# Substitutions in a minibinder against Stage 0 sporulation protein A homolog

Target sequence: MIKILIVDDSSFSQRITANLIRKFLSDVDLYFANDGQEGLEAYKSINPDYTFVDLLMPKISGKEMIEFIKKFENDAKIIVVSADVQKSVREDMEVLGIMSFINKPFNEDKAKIICDMIRNDLK

Starting binder sequence: SRRAKAIAKGVIEFFEENYDVVKKNPFLMKDYLALKSLYYPFEGSLTDEEWEEIASNALKLRGKLKAAL

Computed backbone of the complex, before any changes:
């Protein structure tokens, strides 16, 4: 069972991501957190294999959450899903060593690509 | 789920009628785009139970926009 944590304050976004992951990956356990603080707590408790993070969240932003995780687990497998198309945002995430940056909308084509990457990573 | 789908569509339309407010609020815009993505691409593939949850959350979202007007 692959443990995947989805961190997003939008219940609609969580459902989109969950449905797409389940469509292209079998044998997954999905976990949800509704903000960056809850996401940090869930990450430590669950120890997920992969974490999908939306950058726009209240309280602790997605960027801040990723920074905290990378401090104690530099090889954390983090996939960013974001509507922000600014080059500086993508560059900041790449410097933090994320696994992939996905521009919204998160659709079937993008989901197939990231799920293929996850399958290859698990080999 | 016909009623639940109609609720979700009504909320989408309410956001579109007030787009000038929505576009200035990144959190309202995020929820609006996500709800639209569920409604149009996934309309025929979601269960009745999933649509009831979406409708419930859409009504909460409508309240957030109404409060921002």
């Amino acid at each position: 069972m692959i443990k995947i944590l989805i961190v997003d304050d939008s219940s609609f976004s969580q459902r989109i991501t969950a449905n797409l992951i389940r469509k292209f990956l079998s044998d997954v356990d999905l976990y949800f957190a509704n903000d960056g603080q809850e996401g940090l707590e869930a990450y430590k408790s669950i120890n997920p294999d992969y974490t999908f993070v939306d950058l726009l969240m209240p309280k602790i932003s997605g960027k801040e959450m990723i920074e905290f995780i990378k401090k104690f687990e530099n090889d954390a497998k983090i996939i960013v899903v974001s509507a922000d198309v600014q080059k500086s945002v993508r560059e900041d995430m790449e410097v933090l060593g994320i696994m992939s940056f996905i521009n919204k909308p998160f659709n079937e084509d993008k989901a197939k690509i990231i799920c293929d990457m996850i399958r290859n990573d698990l080999k | 789920s016909r009623r639940a789908k109609a609720i979700a569509k009504g909320v989408i339309e309410f956001f579109e009628e007030n787009y000038d407010v929505v576009k200035k609020n990144p959190f309202l815009m995020k929820d609006y785009l996500a709800l639209k993505s569920l409604y149009y691409p996934f309309e025929g593939s979601l269960t009745d139970e999933e649509w009831e949850e979406i409708a419930s959350n859409a009504l909460k979202l409508r309240g957030k926009l109404k409060a921002a007007l």

The target site includes an acidic cluster (D8, D9, D54), a nonpolar loop (L56, M57, P58) and a helix bearing S11, F12, S13, R15, I16 and N19. The 69-residue binder faces it with helices 2 and 3.

All structures here, and all effects on binding, are estimated by computation rather than measured. Each candidate is made from the best design so far, called the parent, and compared with it. Residues below belong to the binder unless marked as the target's.

1. Q: S37 in helix 2 grazes target I16. What does S37I do?

A: It ranks far worse, and the model cannot place the binder reliably. The original slight contact does not explain so large an effect.

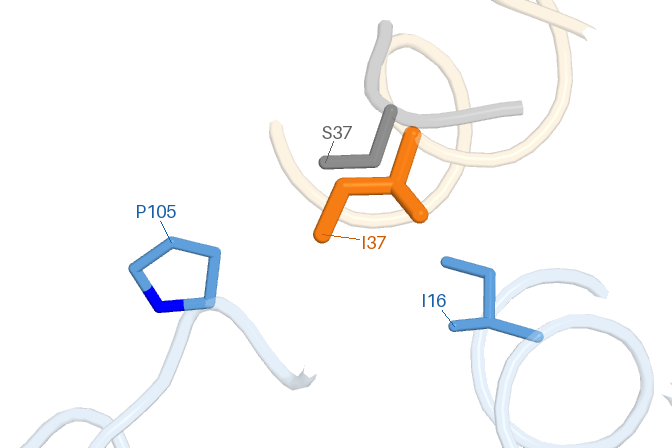
S37I overlaid on the parent's pose near target I16 and P105, with the old side chain gray, the new one orange and target residues blue. Throughout, dashed lines are the polar contacts of just the one model drawn; the text follows the consensus of the predictions, so the two can differ.

2. Q: Y32 in helix 2 makes no consistent target contact. How does Y32W fare?

A: It is a better predicted binder and becomes the parent. W32 also lacks a lasting contact, so the benefit may be indirect, perhaps through the binder's own packing.

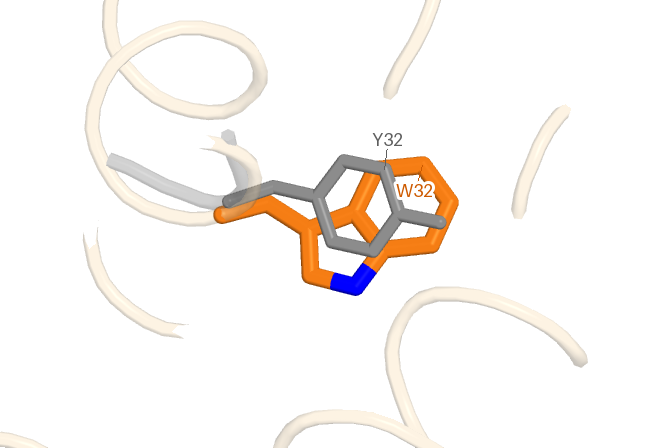
Y32W, with no target residue close enough to draw.

3. Q: L35 in helix 2 rests against target F12. What follows from L35T?

A: A large predicted loss, with no dependable binding geometry. Threonine is shorter and more polar, and probably covers the aromatic ring poorly.

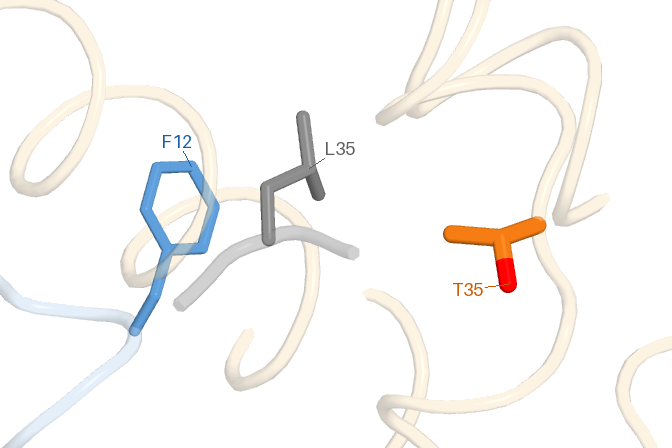
L35T overlaid on the parent's pose beside target F12.

4. Q: In helix 2, D31, L35 and L38 all touch target F12. D31 also hydrogen-bonds to target S10, while L38 reaches target R15 and I16. What about D31V+L35I+L38Q?

A: The candidate is much less likely to bind, by the model, and its placement is uncertain. Losing a hydrogen-bonding group and reshaping the nonpolar surface could both contribute.

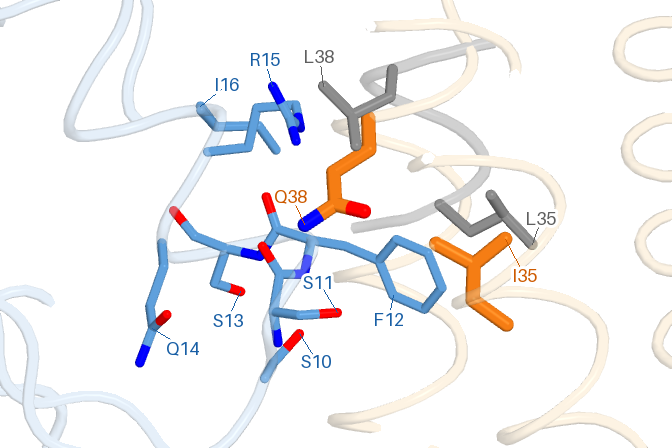
L38Q and L35I on the parent's pose, near target residues including F12, R15 and I16.

5. Q: A34 in helix 2 lies against target F12 and S13. In helix 3, E50 forms a salt bridge with target R15, and N57 hydrogen-bonds to target S11. How does A34Y+E50Y+N57Q rank?

A: Far worse. The binder shifts: Y34 extends to target K104, P105 and F106, Y50 meets target E108, and Q57 touches target F12, R15 and I16. F27 loses target L56 and M57. The bulk of Y34 may drive the shift, but no substitution is isolated.

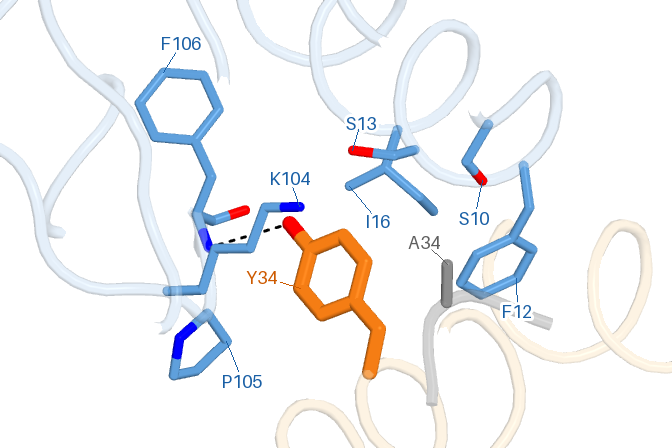
A34Y among target residues including F12, S13, K104 and P105.

6. Q: K30 in helix 2 forms salt bridges with target D8, D9 and D54 and hydrogen-bonds to the backbone of target L56. What happens with K30L?

A: It is predicted to diminish binding sharply, and no convincing complex emerges. Leucine presumably leaves the acidic cluster without a countercharge from the binder.

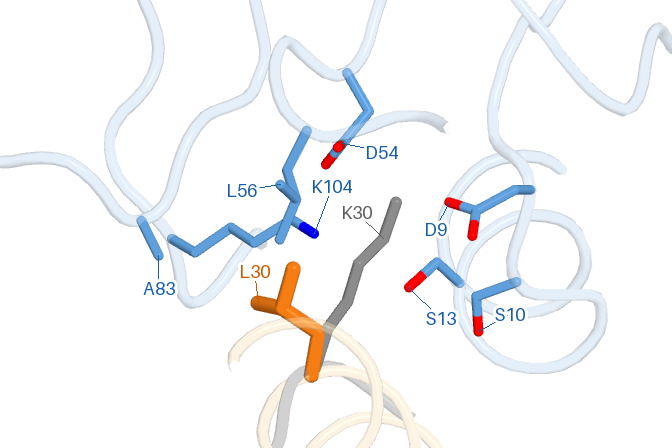
K30L on the parent's pose, near target residues including D9, D54 and L56.

7. Q: D31 hydrogen-bonds to target S10, and both it and L61 in helix 3 touch target F12. How does D31G+L61F compare?

A: It is a much poorer predicted binder, without a reliable placement. Glycine cannot make the side-chain hydrogen bond and may loosen the helix, though the larger F61 could also matter.

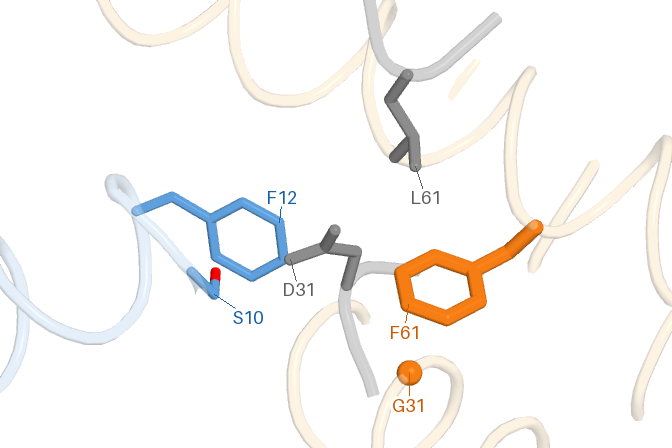
D31G and L61F with target S10 and F12.

8. Q: In helix 2, S37 lightly brushes target I16, and F42 has no regular target partner. What does S37I+F42M give?

A: A predicted gain, and both substitutions carry forward. I37 and M42 contact target I16, and M42 also reaches target N19, plausibly extending the nonpolar interface. Given candidate 1, the effect of I37 seems to depend on M42, W32 or both.

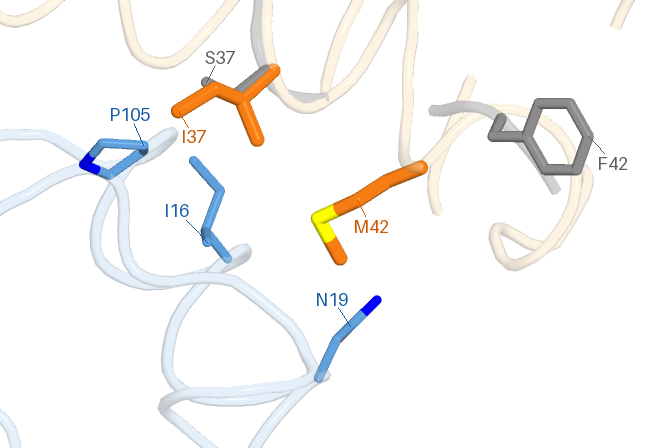
F42M and S37I near target I16, N19 and P105, with the old binder overlaid on the new pose.

9. Q: L33 and E43 in helix 2 lack consistent target contacts, while E50 pairs with target R15 and hydrogen-bonds to target N19. Where does L33E+E43G+E50Q land?

A: It ranks far better and becomes the parent. Q50 keeps both partners but gives up the salt bridge, I54 loses contact with target R15, and neither E33 nor G43 engages the target. These contacts do not explain the gain, and no single substitution can take credit.

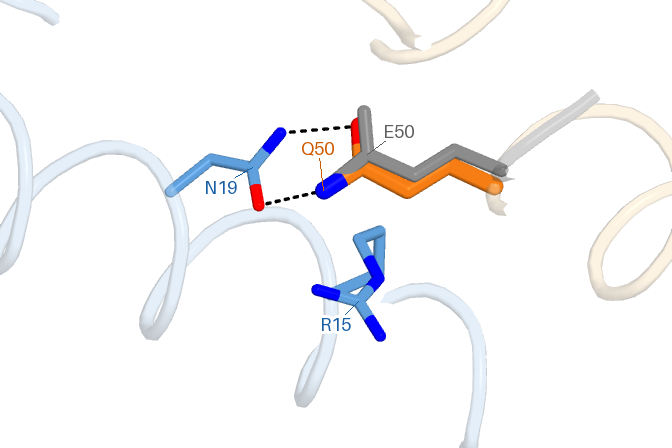
E50Q with target R15 and N19.

10. Q: A8 and K9 sit in helix 1, off the interface. What is the effect of A8V+K9Y?

A: A large predicted loss, with the binder's position unresolved. Target contacts offer no explanation, although the substitutions might disturb the fold.

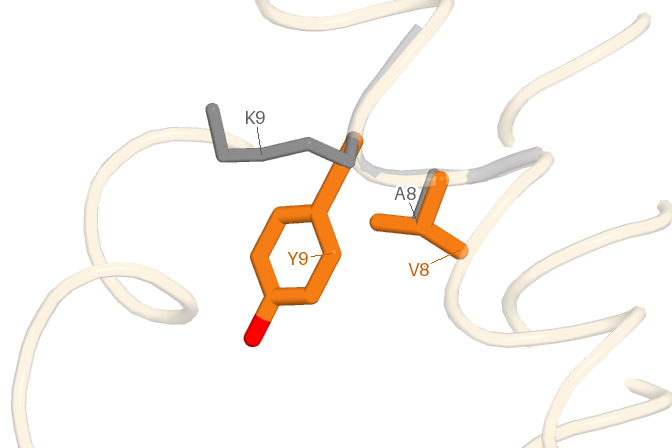
A8V and K9Y on the parent's pose, with no target residue close enough to draw.

11. Q: K30 pairs with the target's acidic cluster but also lies near the positive target K104. How does K30D fare?

A: It is far less likely to bind, by the model, which finds no trustworthy arrangement. Repulsion from the cluster probably outweighs any attraction to target K104.

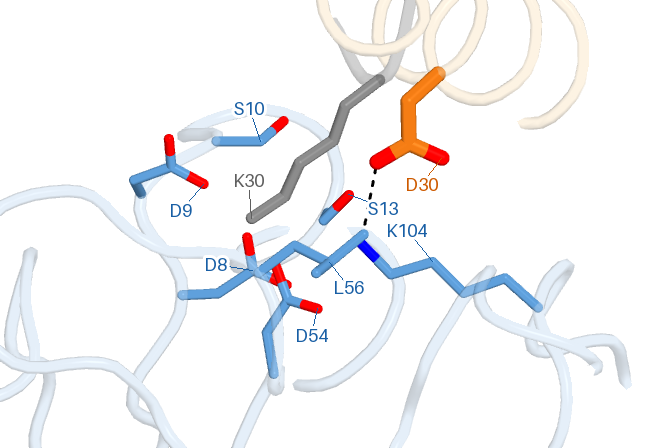
K30D among target residues including D8, D9, D54 and K104.

12. Q: L35 leans on target F12, and loop residue L46 skims target N19. What comes of L35A+L46K?

A: It ranks far worse. The binder sits differently, with A35 disengaged and K46 just reaching target M117. As with threonine, a small residue at 35 may cover target F12 too little, though L46K could contribute.

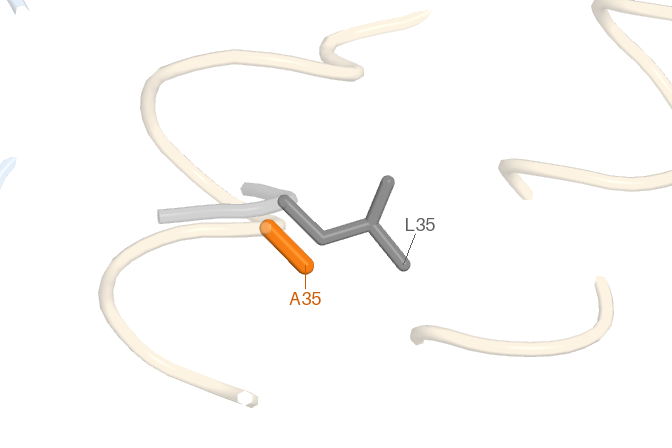
L35A with the old binder overlaid on the new pose and no target residue close enough to draw.

13. Q: K30 meets the target's acidic cluster, D31 bonds to target S10, and D31 and L35 touch target F12. What about K30E+D31L+L35F?

A: It is a far poorer predicted binder and cannot be placed with confidence. Charge reversal at 30 is a likely cause, as in candidate 11, but the other substitutions may add to it.

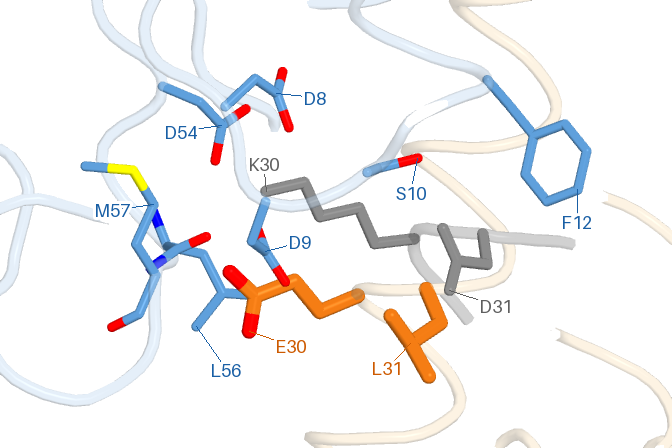
K30E and D31L on the parent's pose, near target residues including D8, D9, S10 and D54.

14. Q: N57 hydrogen-bonds to target S11 and touches target F12. What does N57F do?

A: It is predicted to diminish binding greatly, leaving no well-defined complex. Phenylalanine cannot supply that hydrogen bond and may be too bulky here.

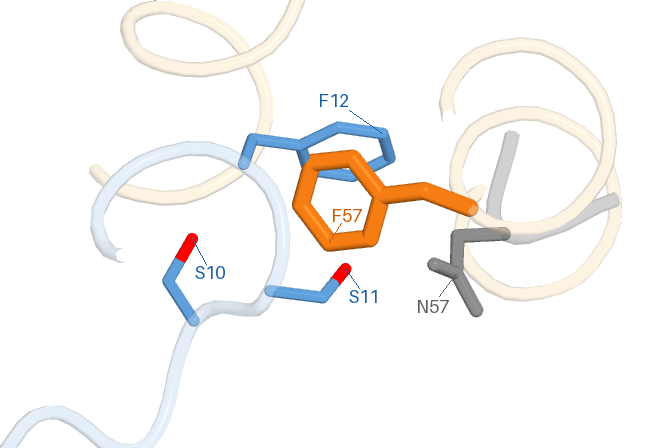
N57F on the parent's pose beside target S10, S11 and F12.

15. Q: P26 in helix 2 grazes target L56, K30 bridges the target's acidic cluster, and E53 in helix 3 pairs with target R15. How does P26N+K30R+E53D rank?

A: Far worse. N26 and D53 keep the old partners, but R30 retains a salt bridge only to target D9. Packing at target M57, R15 and F12 also thins. Arginine may fit the cluster less well than lysine, though it is not tested alone.

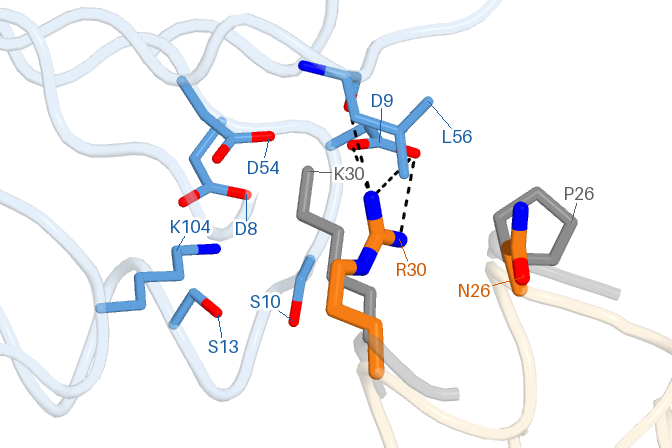
K30R and P26N among target residues including D8, D9, D54 and L56.

16. Q: In helix 3, E53 forms a salt bridge with target R15, and A58 makes glancing contact with target F12. What follows from E53G+A58W?

A: A large predicted loss, with no reliable geometry. Glycine removes the charge and may weaken the helix, while tryptophan may crowd target F12.

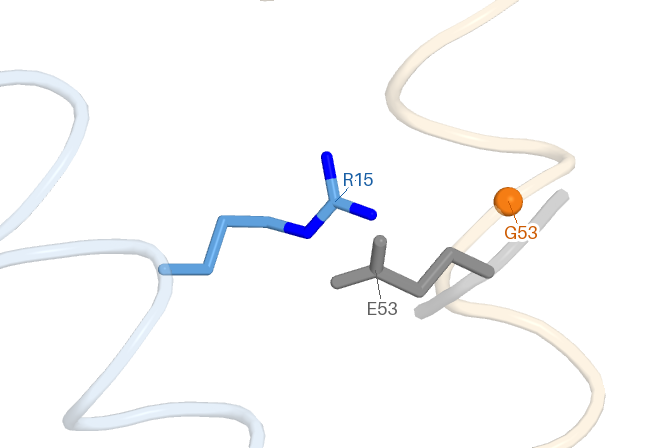
E53G with target R15.

17. Q: Q50 touches target R15 and hydrogen-bonds to target N19. N57 bonds to target S11 and, like L61, contacts target F12. How does Q50E+N57D+L61F compare?

A: It is a poorer predicted binder. Both hydrogen bonds persist, F61 meets target F12, and D57 gains a salt bridge to target R15. However, E50 loses target R15, and I54 trades target F12 for it. This rearrangement may cost more than the new bridge provides.

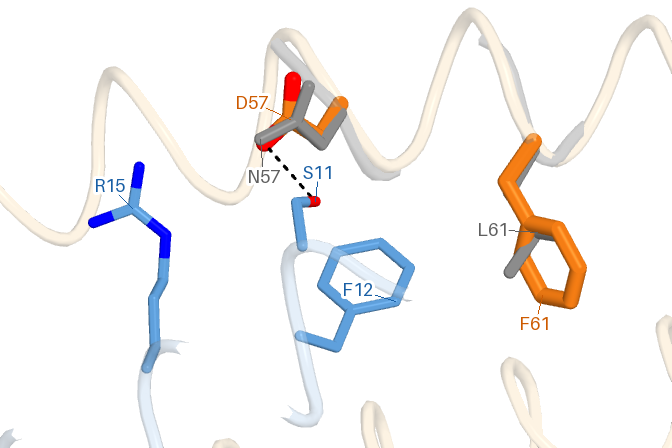
N57D and L61F with target S11, F12 and R15.

The best design overall is candidate 9, which carries Y32W+L33E+S37I+F42M+E43G+E50Q. It is a far better predicted binder than the start, with a confidently modelled interface.

Final sequence: SRRAKAIAKGVIEFFEENYDVVKKNPFLMKDWEALKILYYPMGGSLTDEQWEEIASNALKLRGKLKAAL

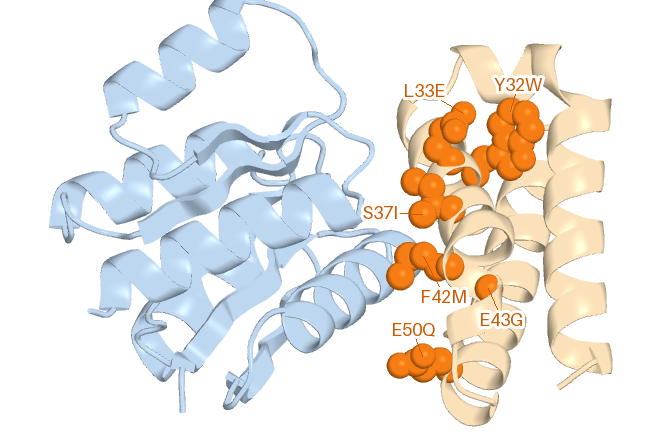
The final complex, with the target pale blue, the binder pale orange and side chains that differ from the start as orange spheres.

Against this target, the predictions favor lysine at binder position 30 to meet the acidic cluster, with F27 lying against the nonpolar loop. Around target F12, they favor small A34 and aliphatic L35, L38, I54 and L61, edged by D31 and N57, which hydrogen-bond to target S10 and S11. Of these positions, only 30, 35 and 57 are varied alone.

The preferred design also covers target I16 with nonpolar I37 and M42 together, pairs acidic E53 with target R15, and offers polar Q50 to target N19. Off the interface, it keeps W32, along with E33 and G43.

The predictions argue against removing or reversing the charge at 30, shrinking L35 or placing an aromatic ring at 57. On weaker evidence from combined substitutions, they also disfavor arginine at 30, bulk at 34 or 58, glycine at 31 or 53, and A8V+K9Y in helix 1.